Design review: a minibinder against a GTA-gp10 family protein

The target is a GTA-gp10 family protein from the Rhizobium/Agrobacterium group, possibly one domain of it. The site is mostly greasy: helices present isoleucines, leucines, methionines and phenylalanines, while a polar loop with charged residues runs along one edge. A binder has to cover the greasy part without burying charge there, and still satisfy the polar edge. Nothing here was measured in a laboratory; the structures and the binding effects are all computed predictions.

Target sequence: MANPHRGHVPLQAGDREYRISYGINSLCELEEAFGKSIQKIIDEDISDGKDIRMSSVRKIVWAGLIDQDSDMTLKDAGDIADLAGIPACMAAIGKAFALAFPEAKGGRNPRKPRE

Starting binder sequence: MSEIEKKIIKEAKAAGKSPAEVVKEVNDAMSKLAEKLKENGDGDEEIIFRIYSIPIAVGLYFKSEYWLN

Predicted complex (target, then binder):
Amino acid sequence: MANPHRGHVPLQAGDREYRISYGINSLCELEEAFGKSIQKIIDEDISDGKDIRMSSVRKIVWAGLIDQDSDMTLKDAGDIADLAGIPACMAAIGKAFALAFPEAKGGRNPRKPRE
Amino acid sequence: MSEIEKKIIKEAKAAGKSPAEVVKEVNDAMSKLAEKLKENGDGDEEIIFRIYSIPIAVGLYFKSEYWLN
């Protein structure tokens, strides 16, 4: 069941279509799976510039899958990622994060800037 | 967080773009770049992963900021 305040993205894996989305529970599960804060995950496993690990991609896919279906496992996520392909997974994850914001924050409207 | 990601975030905030707009724009741009490199045979697997990781990092950043603020 989709979160009514957040969109989801299809992820095709073989003959099945899965859904991913990211909410606060997803971020919490991500912290537990990685054993560190979101800021450290970004700095050390995603943005560190050396290599992104397949285990990292699997955890991120998993966090998105369980947001839609809490019974999904890391093994399920690994199998899905294998079938869908890593580029498709990463593209879907990025798109899902684009839909993870039920309303705009920080909003500058297109009007003249204040000085 | 990498310098590229920091710059993306800084410029987006200065322009008043929503997190949704920024993440979509970055994801679309990086996906196109990765596909073009792959088509041309230029895509080192590591480079392709780095390109795809940019929108994910930006998205995670904004999502964590959104829920903490």

The 69-residue binder met the site mainly through its third helix. Its L60 lay against the target's I38, I42 and F97, and its K63 ran along L27, F97 and F101. Helix 2 added V23 and N27 near F97 and G94, and E5 on helix 1 hydrogen-bonded to S47 in the polar loop. This design was the first parent.

The first mutant carried F49W. In the parent, the binder's F49, on helix 3, packed against the target's I52, M54, I86 and M90. Binding strength for the mutant was predicted to be about level with the parent's, so the parent stayed. W49 kept only M90, while elsewhere V23 reached F101, L60 reached L27 and K63 let go of F97. One large aromatic had replaced another, which probably explains the small effect.

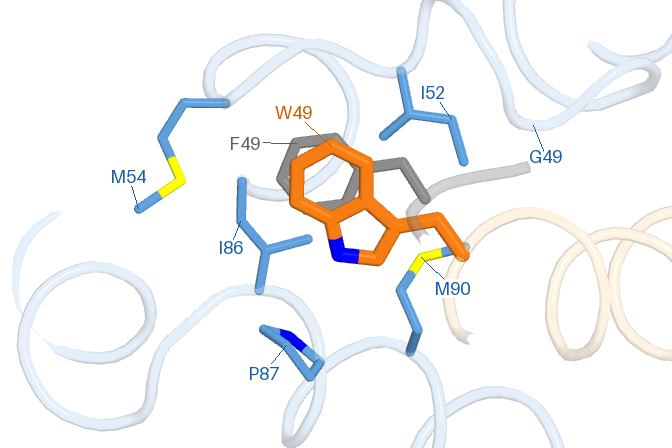
Close-up of F49W, with the old side chain gray, the new one orange and the target's residues, including I52, M54, I86 and M90, blue. Dashes in these pictures mark polar contacts in a single prediction; the discussion ignores those that don't recur across predictions.

The next mutant combined M1K and Y52F. The binder's M1, in the N-terminal loop, packed on the target's I42, and its backbone hydrogen-bonded to D43. Y52, on helix 3, packed on P87, M90 and A91. With both changes, the target was expected to find the binder a much looser partner, and the parent was kept. The model gave no trustworthy placement, so no new contacts can be read. K1 would bring a charge to a spot where methionine met an isoleucine, which may have hurt, but the two changes were not separated.

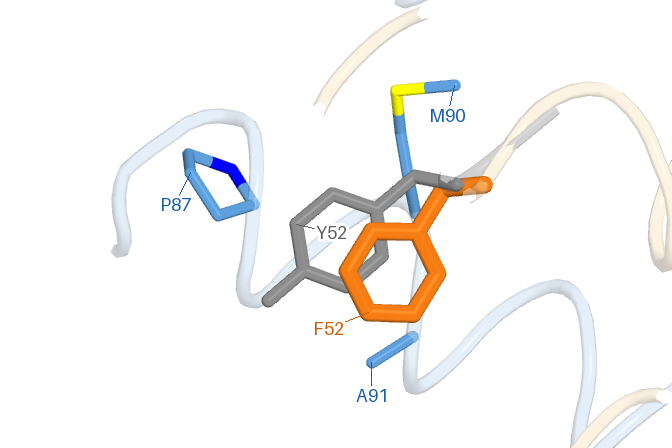
Close-up of Y52F beside the target's P87, M90 and A91.

S64N came next, as a single change. The binder's S64, on helix 3, packed on the target's I38. The interface after the change was predicted to be plausibly more stable, a plain improvement, and S64N was carried into a new parent. N64 still packed on I38, while V23 gained F101 and L60 gained L27. Those same two gains had appeared with F49W without a predicted benefit, so the contacts do not fully explain the result.

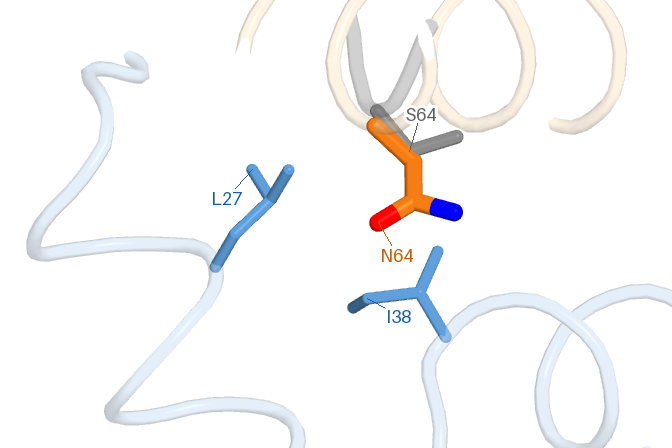
Close-up of S64N near the target's L27 and I38.

The following mutant paired A20L with S53I. The binder's A20, on helix 2, only grazed the target's A98, F101 and P102. S53, on helix 3, packed on I46, and its side chain hydrogen-bonded to the backbone of G49. Binding strength was predicted to be far lower than the parent's, and neither change was kept. L20 packed on A100 and F101, and I53 on I46 and I52. N27 gained A98 and R50 formed a salt bridge with D51, but E5 no longer packed on S47, I56 lost I46 and L60 lost L27. Isoleucine cannot replace serine's hydrogen bond, which may be part of the cost; the share due to A20L is unknown.

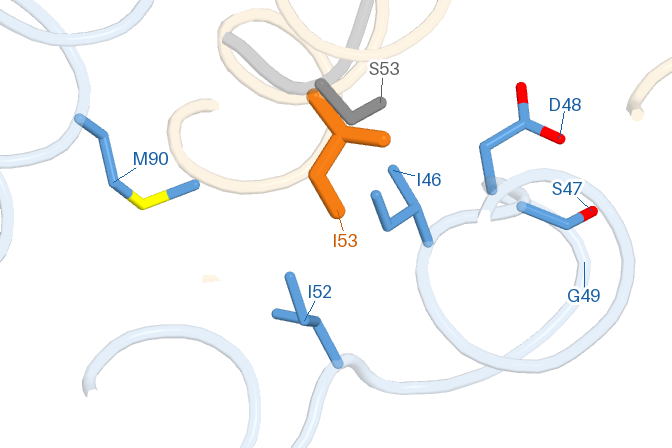
Close-up of S53I near the target's I46, G49, I52 and M90.

L60M was then tried alone. The binder's L60, on helix 3, packed on the target's L27, I38, I42 and F97. The target was expected to find this mutant an essentially unchanged partner, and the parent stayed. M60 held I38, I42 and F97, exchanging L27 for I46. Both side chains are nonpolar and similar in size, which probably accounts for the tie.

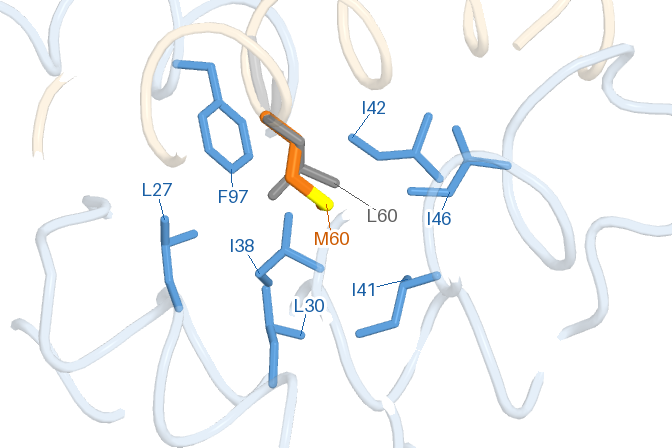
Close-up of L60M among the target's L27, I38, I42, I46 and F97.

Another mutant joined S2R to N64Y. The binder's S2, in the N-terminal loop, lightly touched the target's S47 and D48, and N64 packed on I38. The interface was predicted to be plausibly less stable, and the parent was kept. R2 packed on S47 and its side chain hydrogen-bonded to that residue's backbone, while Y64 still met I38. However, E5 lost its packing on S47 and Y66 lost P102. Both new side chains are much bulkier than the old ones, and may have disturbed these neighbors.

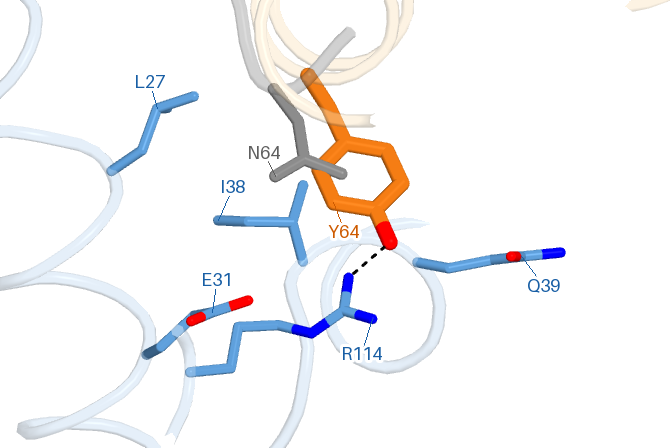
Close-up of N64Y near the target's L27, E31, I38 and Q39.

A triple mutant carried V23A, Y61I and K63R. The binder's V23, on helix 2, packed on the target's F97, A98 and F101. Y61, on helix 3, brushed Q39 and I42. K63 packed on G23, L27, F97 and F101, and its side chain hydrogen-bonded to the backbone of A100. Binding strength was predicted to be far lower than the parent's, so none of the changes went forward. No reliable pose emerged. Alanine offers less nonpolar surface than valine to the two phenylalanines, one possible cause among three changes.

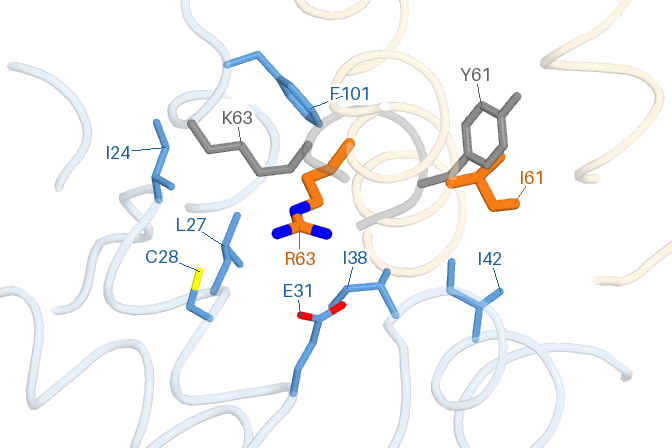
Close-up of K63R and Y61I near the target's L27, I38, I42 and F101.

A57K was tested by itself. The binder's A57, on helix 3, sat lightly against the target's I42, I46 and S47. The target was predicted to find the mutant a looser partner, and the parent remained. K57 packed on I42 and I46, but E5 lost both its hydrogen bond and its packing with S47, and V23 lost F101. A charged lysine is a poor match for two isoleucines, which likely contributed.

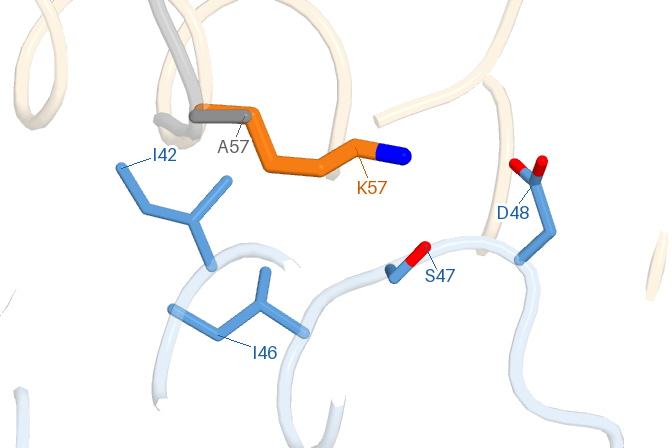
Close-up of A57K beside the target's I42, I46 and S47.

L60G returned to the position facing the target's L27, I38, I42 and F97. The interface was predicted to be far less stable, and the parent was retained. The model no longer placed the mutant with confidence. Glycine has no side chain to fill the space leucine occupied, the likeliest reason for the drop.

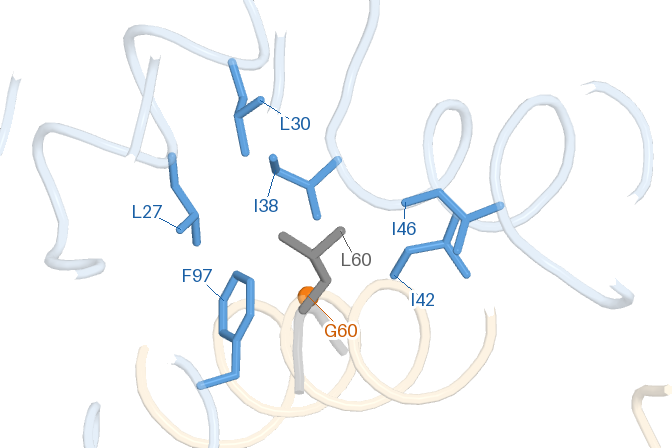
Close-up of L60G, laid onto the earlier design's pose, with the target's L27, I38, I42 and F97.

The next pair was A20R and F62E. The binder's A20 skimmed the target's A98, F101 and P102, and F62, on helix 3, packed on F101. Binding strength was predicted to be far lower than the parent's, and both changes were dropped. Again there was no dependable pose to inspect. Both changes put charge near a phenylalanine, a plausible cause, though their effects cannot be told apart.

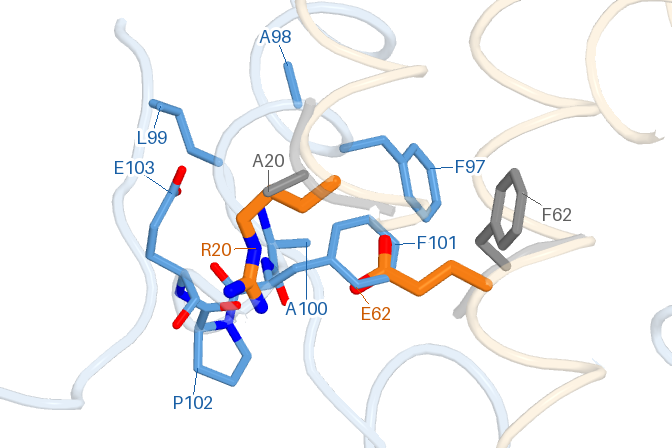
Close-up of A20R and F62E, laid onto the earlier design's pose, near the target's A98, F101 and P102.

F49M and W67Y were made together. The binder's F49 packed at this stage on the target's I86 and M90, and W67, also on helix 3, on I24 and C28. The target was expected to find this mutant a tighter partner, a plain gain, and both changes entered the new parent. M49 kept I86 and M90, while Y67 kept I24 but not C28. These contacts do not explain the improvement, and neither change can be credited alone.

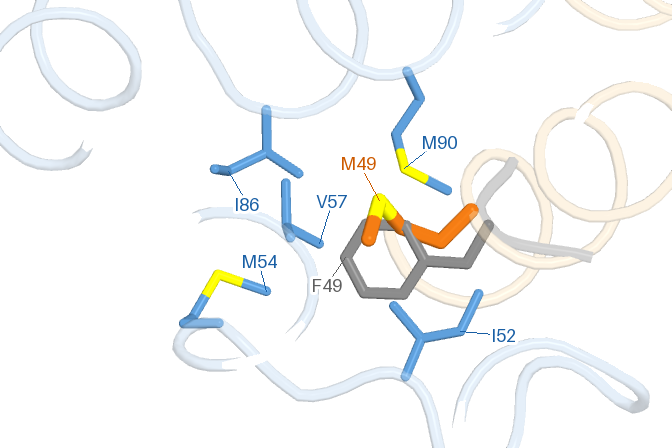
Close-up of F49M with the target's I52, M54, I86 and M90.

L60M was tried again in this new background, where the binder's L60 still packed on the target's L27, I38, I42 and F97. The interface was predicted to be about as stable as before, so the parent did not change. As earlier, M60 gave up L27 and picked up I46. The like-for-like nonpolar exchange again seems a sufficient explanation.

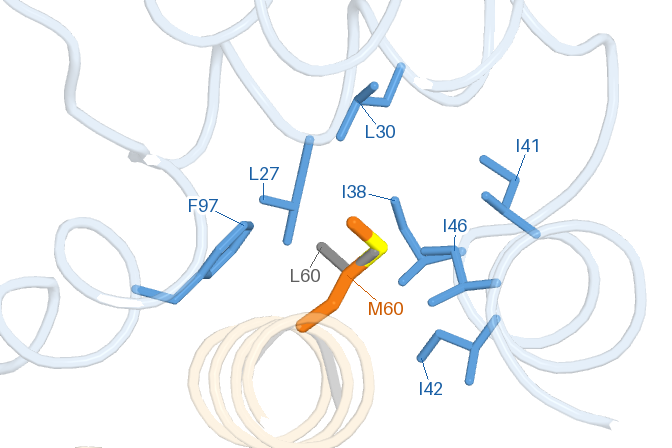
Close-up of L60M in the later parent, with the target's L27, I38, I42, I46 and F97.

Y52R and Y67Q followed. The binder's Y52 packed on the target's P87, M90 and A91, and Y67 on I24. Binding strength was predicted to be far lower than the parent's, and neither change was kept. No credible pose was obtained. Two aromatic rings had been replaced by polar side chains, one of them charged, which probably suited these nonpolar neighbors badly.

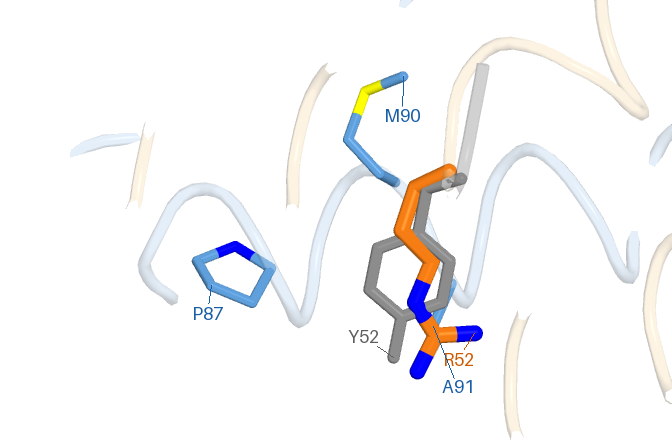
Close-up of Y52R against the target's P87, M90 and A91.

M49W and S53I were then combined. The binder's M49 packed on the target's I86 and M90, and S53 only lightly touched I46, G49, I52 and M90. The target was expected to find the mutant an almost unchanged partner, and the parent stayed. W49 spread over I52, M54, I86, P87 and M90, and I53 packed on S47, I52 and M90. S2 and E5 also gained hydrogen bonds at S47 and D48. Against that, V23 lost F101, Y52 lost P87, and N27 lost its side-chain hydrogen bond to the backbone of K95. These losses may have offset the added contact.

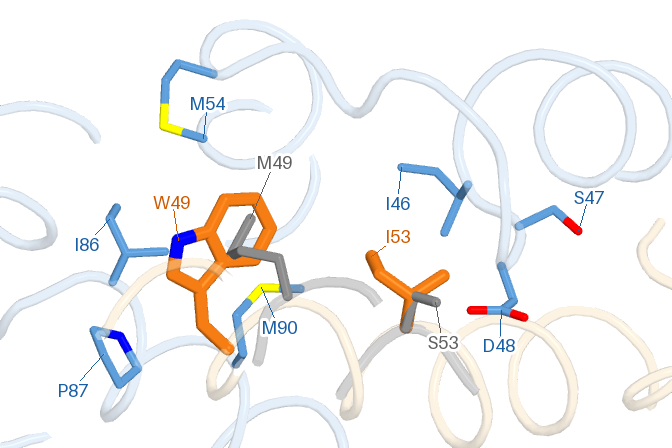
Close-up of M49W and S53I near the target's S47, M54, I86, P87 and M90.

The next mutant carried E5T, L60Y and F62I. The binder's E5 packed on and hydrogen-bonded to the target's S47, L60 packed on L27, I38, I42 and F97, and F62 packed on F101. The interface was predicted to be far less stable, and the parent was kept. The binder shifted on the target. T5 and I62 had no steady contact, while Y60 met I38, Q39, I42 and F101. M1 lost I42, P19 lost F101 and V23 lost F97, outweighing scattered gains by V23, N27 and M49. Tyrosine is larger and more polar than leucine, so it may have fitted poorly, but the three changes cannot be separated.

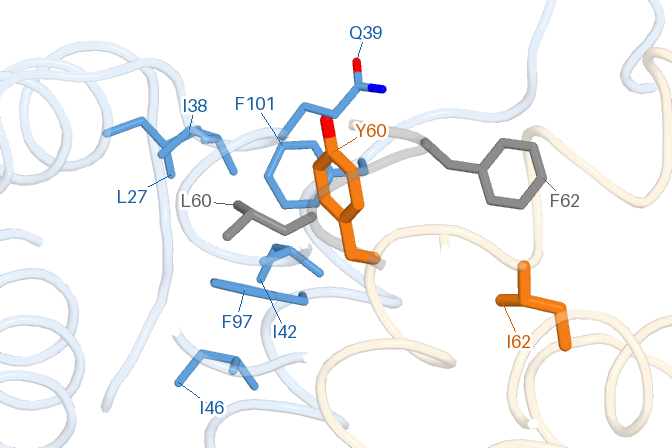
Close-up of L60Y and F62I near the target's I38, Q39, I42, F97 and F101.

Another triple mutant brought together N27H, L60M and K63A. The binder's N27 packed on the target's G94, and its side chain hydrogen-bonded to the backbone of K95. L60 had its usual four nonpolar partners. K63 packed on G23, L27, F97, A100 and F101, with a side-chain hydrogen bond to the backbone of A100. Binding strength was predicted to be far higher than the parent's, and all three changes were carried forward. H27 kept the bond to K95 and packed on A91, G94 and K95. M60 met I38, I41, I42 and F97, and A63 still touched L27, F97 and F101. A20, E45 and I48 gained contacts with F101, I86 and P87 respectively, while Y52 lost P87. L60M alone had been level twice, so the gain probably came from the other changes or the combination. Removing a lysine's charge beside F97 and F101 may have helped.

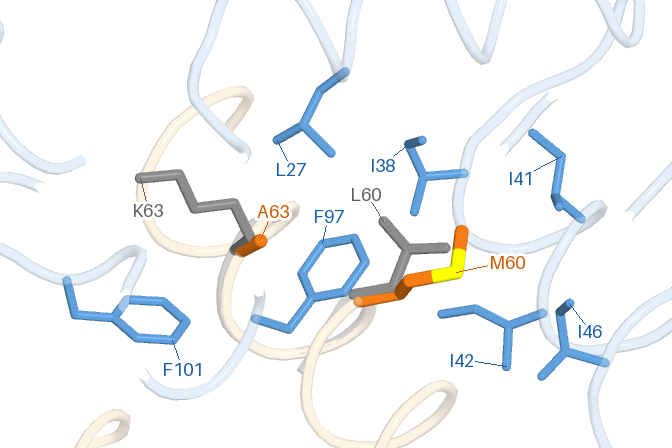
Close-up of L60M and K63A among the target's L27, I38, I41, I42, F97 and F101.

That last mutant was the best design overall, predicted to bind far more strongly than the starting one. It differs from the start by N27H, F49M, L60M, K63A, S64N and W67Y.

Final binder sequence: MSEIEKKIIKEAKAAGKSPAEVVKEVHDAMSKLAEKLKENGDGDEEIIMRIYSIPIAVGMYFANEYYLN

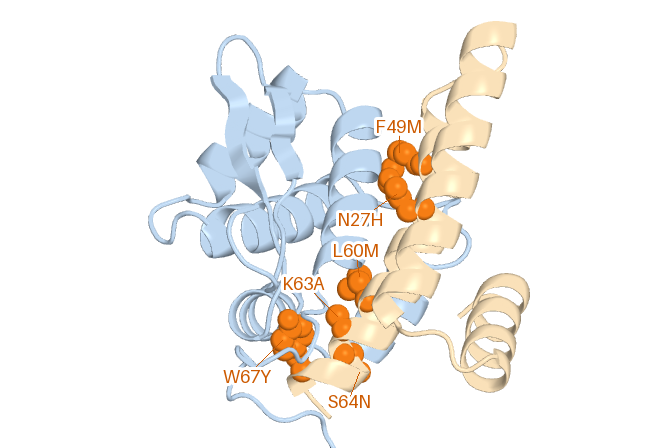
The whole final complex, with the target pale blue, the binder pale orange and the side chains that differ from the start shown as orange spheres.

The predictions favor a binder whose third helix presents a nonpolar face to this target. Position 60 is the clearest case: leucine and methionine served equally well against I38, I42 and F97, glycine alone was very costly, and tyrosine failed in company. Position 57 should stay small, since lysine alone weakened the prediction. Position 49 accepted phenylalanine, tryptophan or methionine near I86 and M90, so a large nonpolar side chain is the need there.

Asparagine is favored at 64 over serine, on the evidence of a single change. Other preferences are less certain because changes came together. Tyrosine at 52 and 67, phenylalanine at 62 and valine at 23 are sensible to keep. Alanine at 63 and histidine at 27 belong to the best design, the histidine holding the backbone of K95. At the polar edge, E5 is worth keeping for S47. What to avoid is charge pointed at the greasy patch, lost bulk at position 60, and larger side chains at position 20, where leucine and arginine each appeared only in mutants predicted to be far weaker.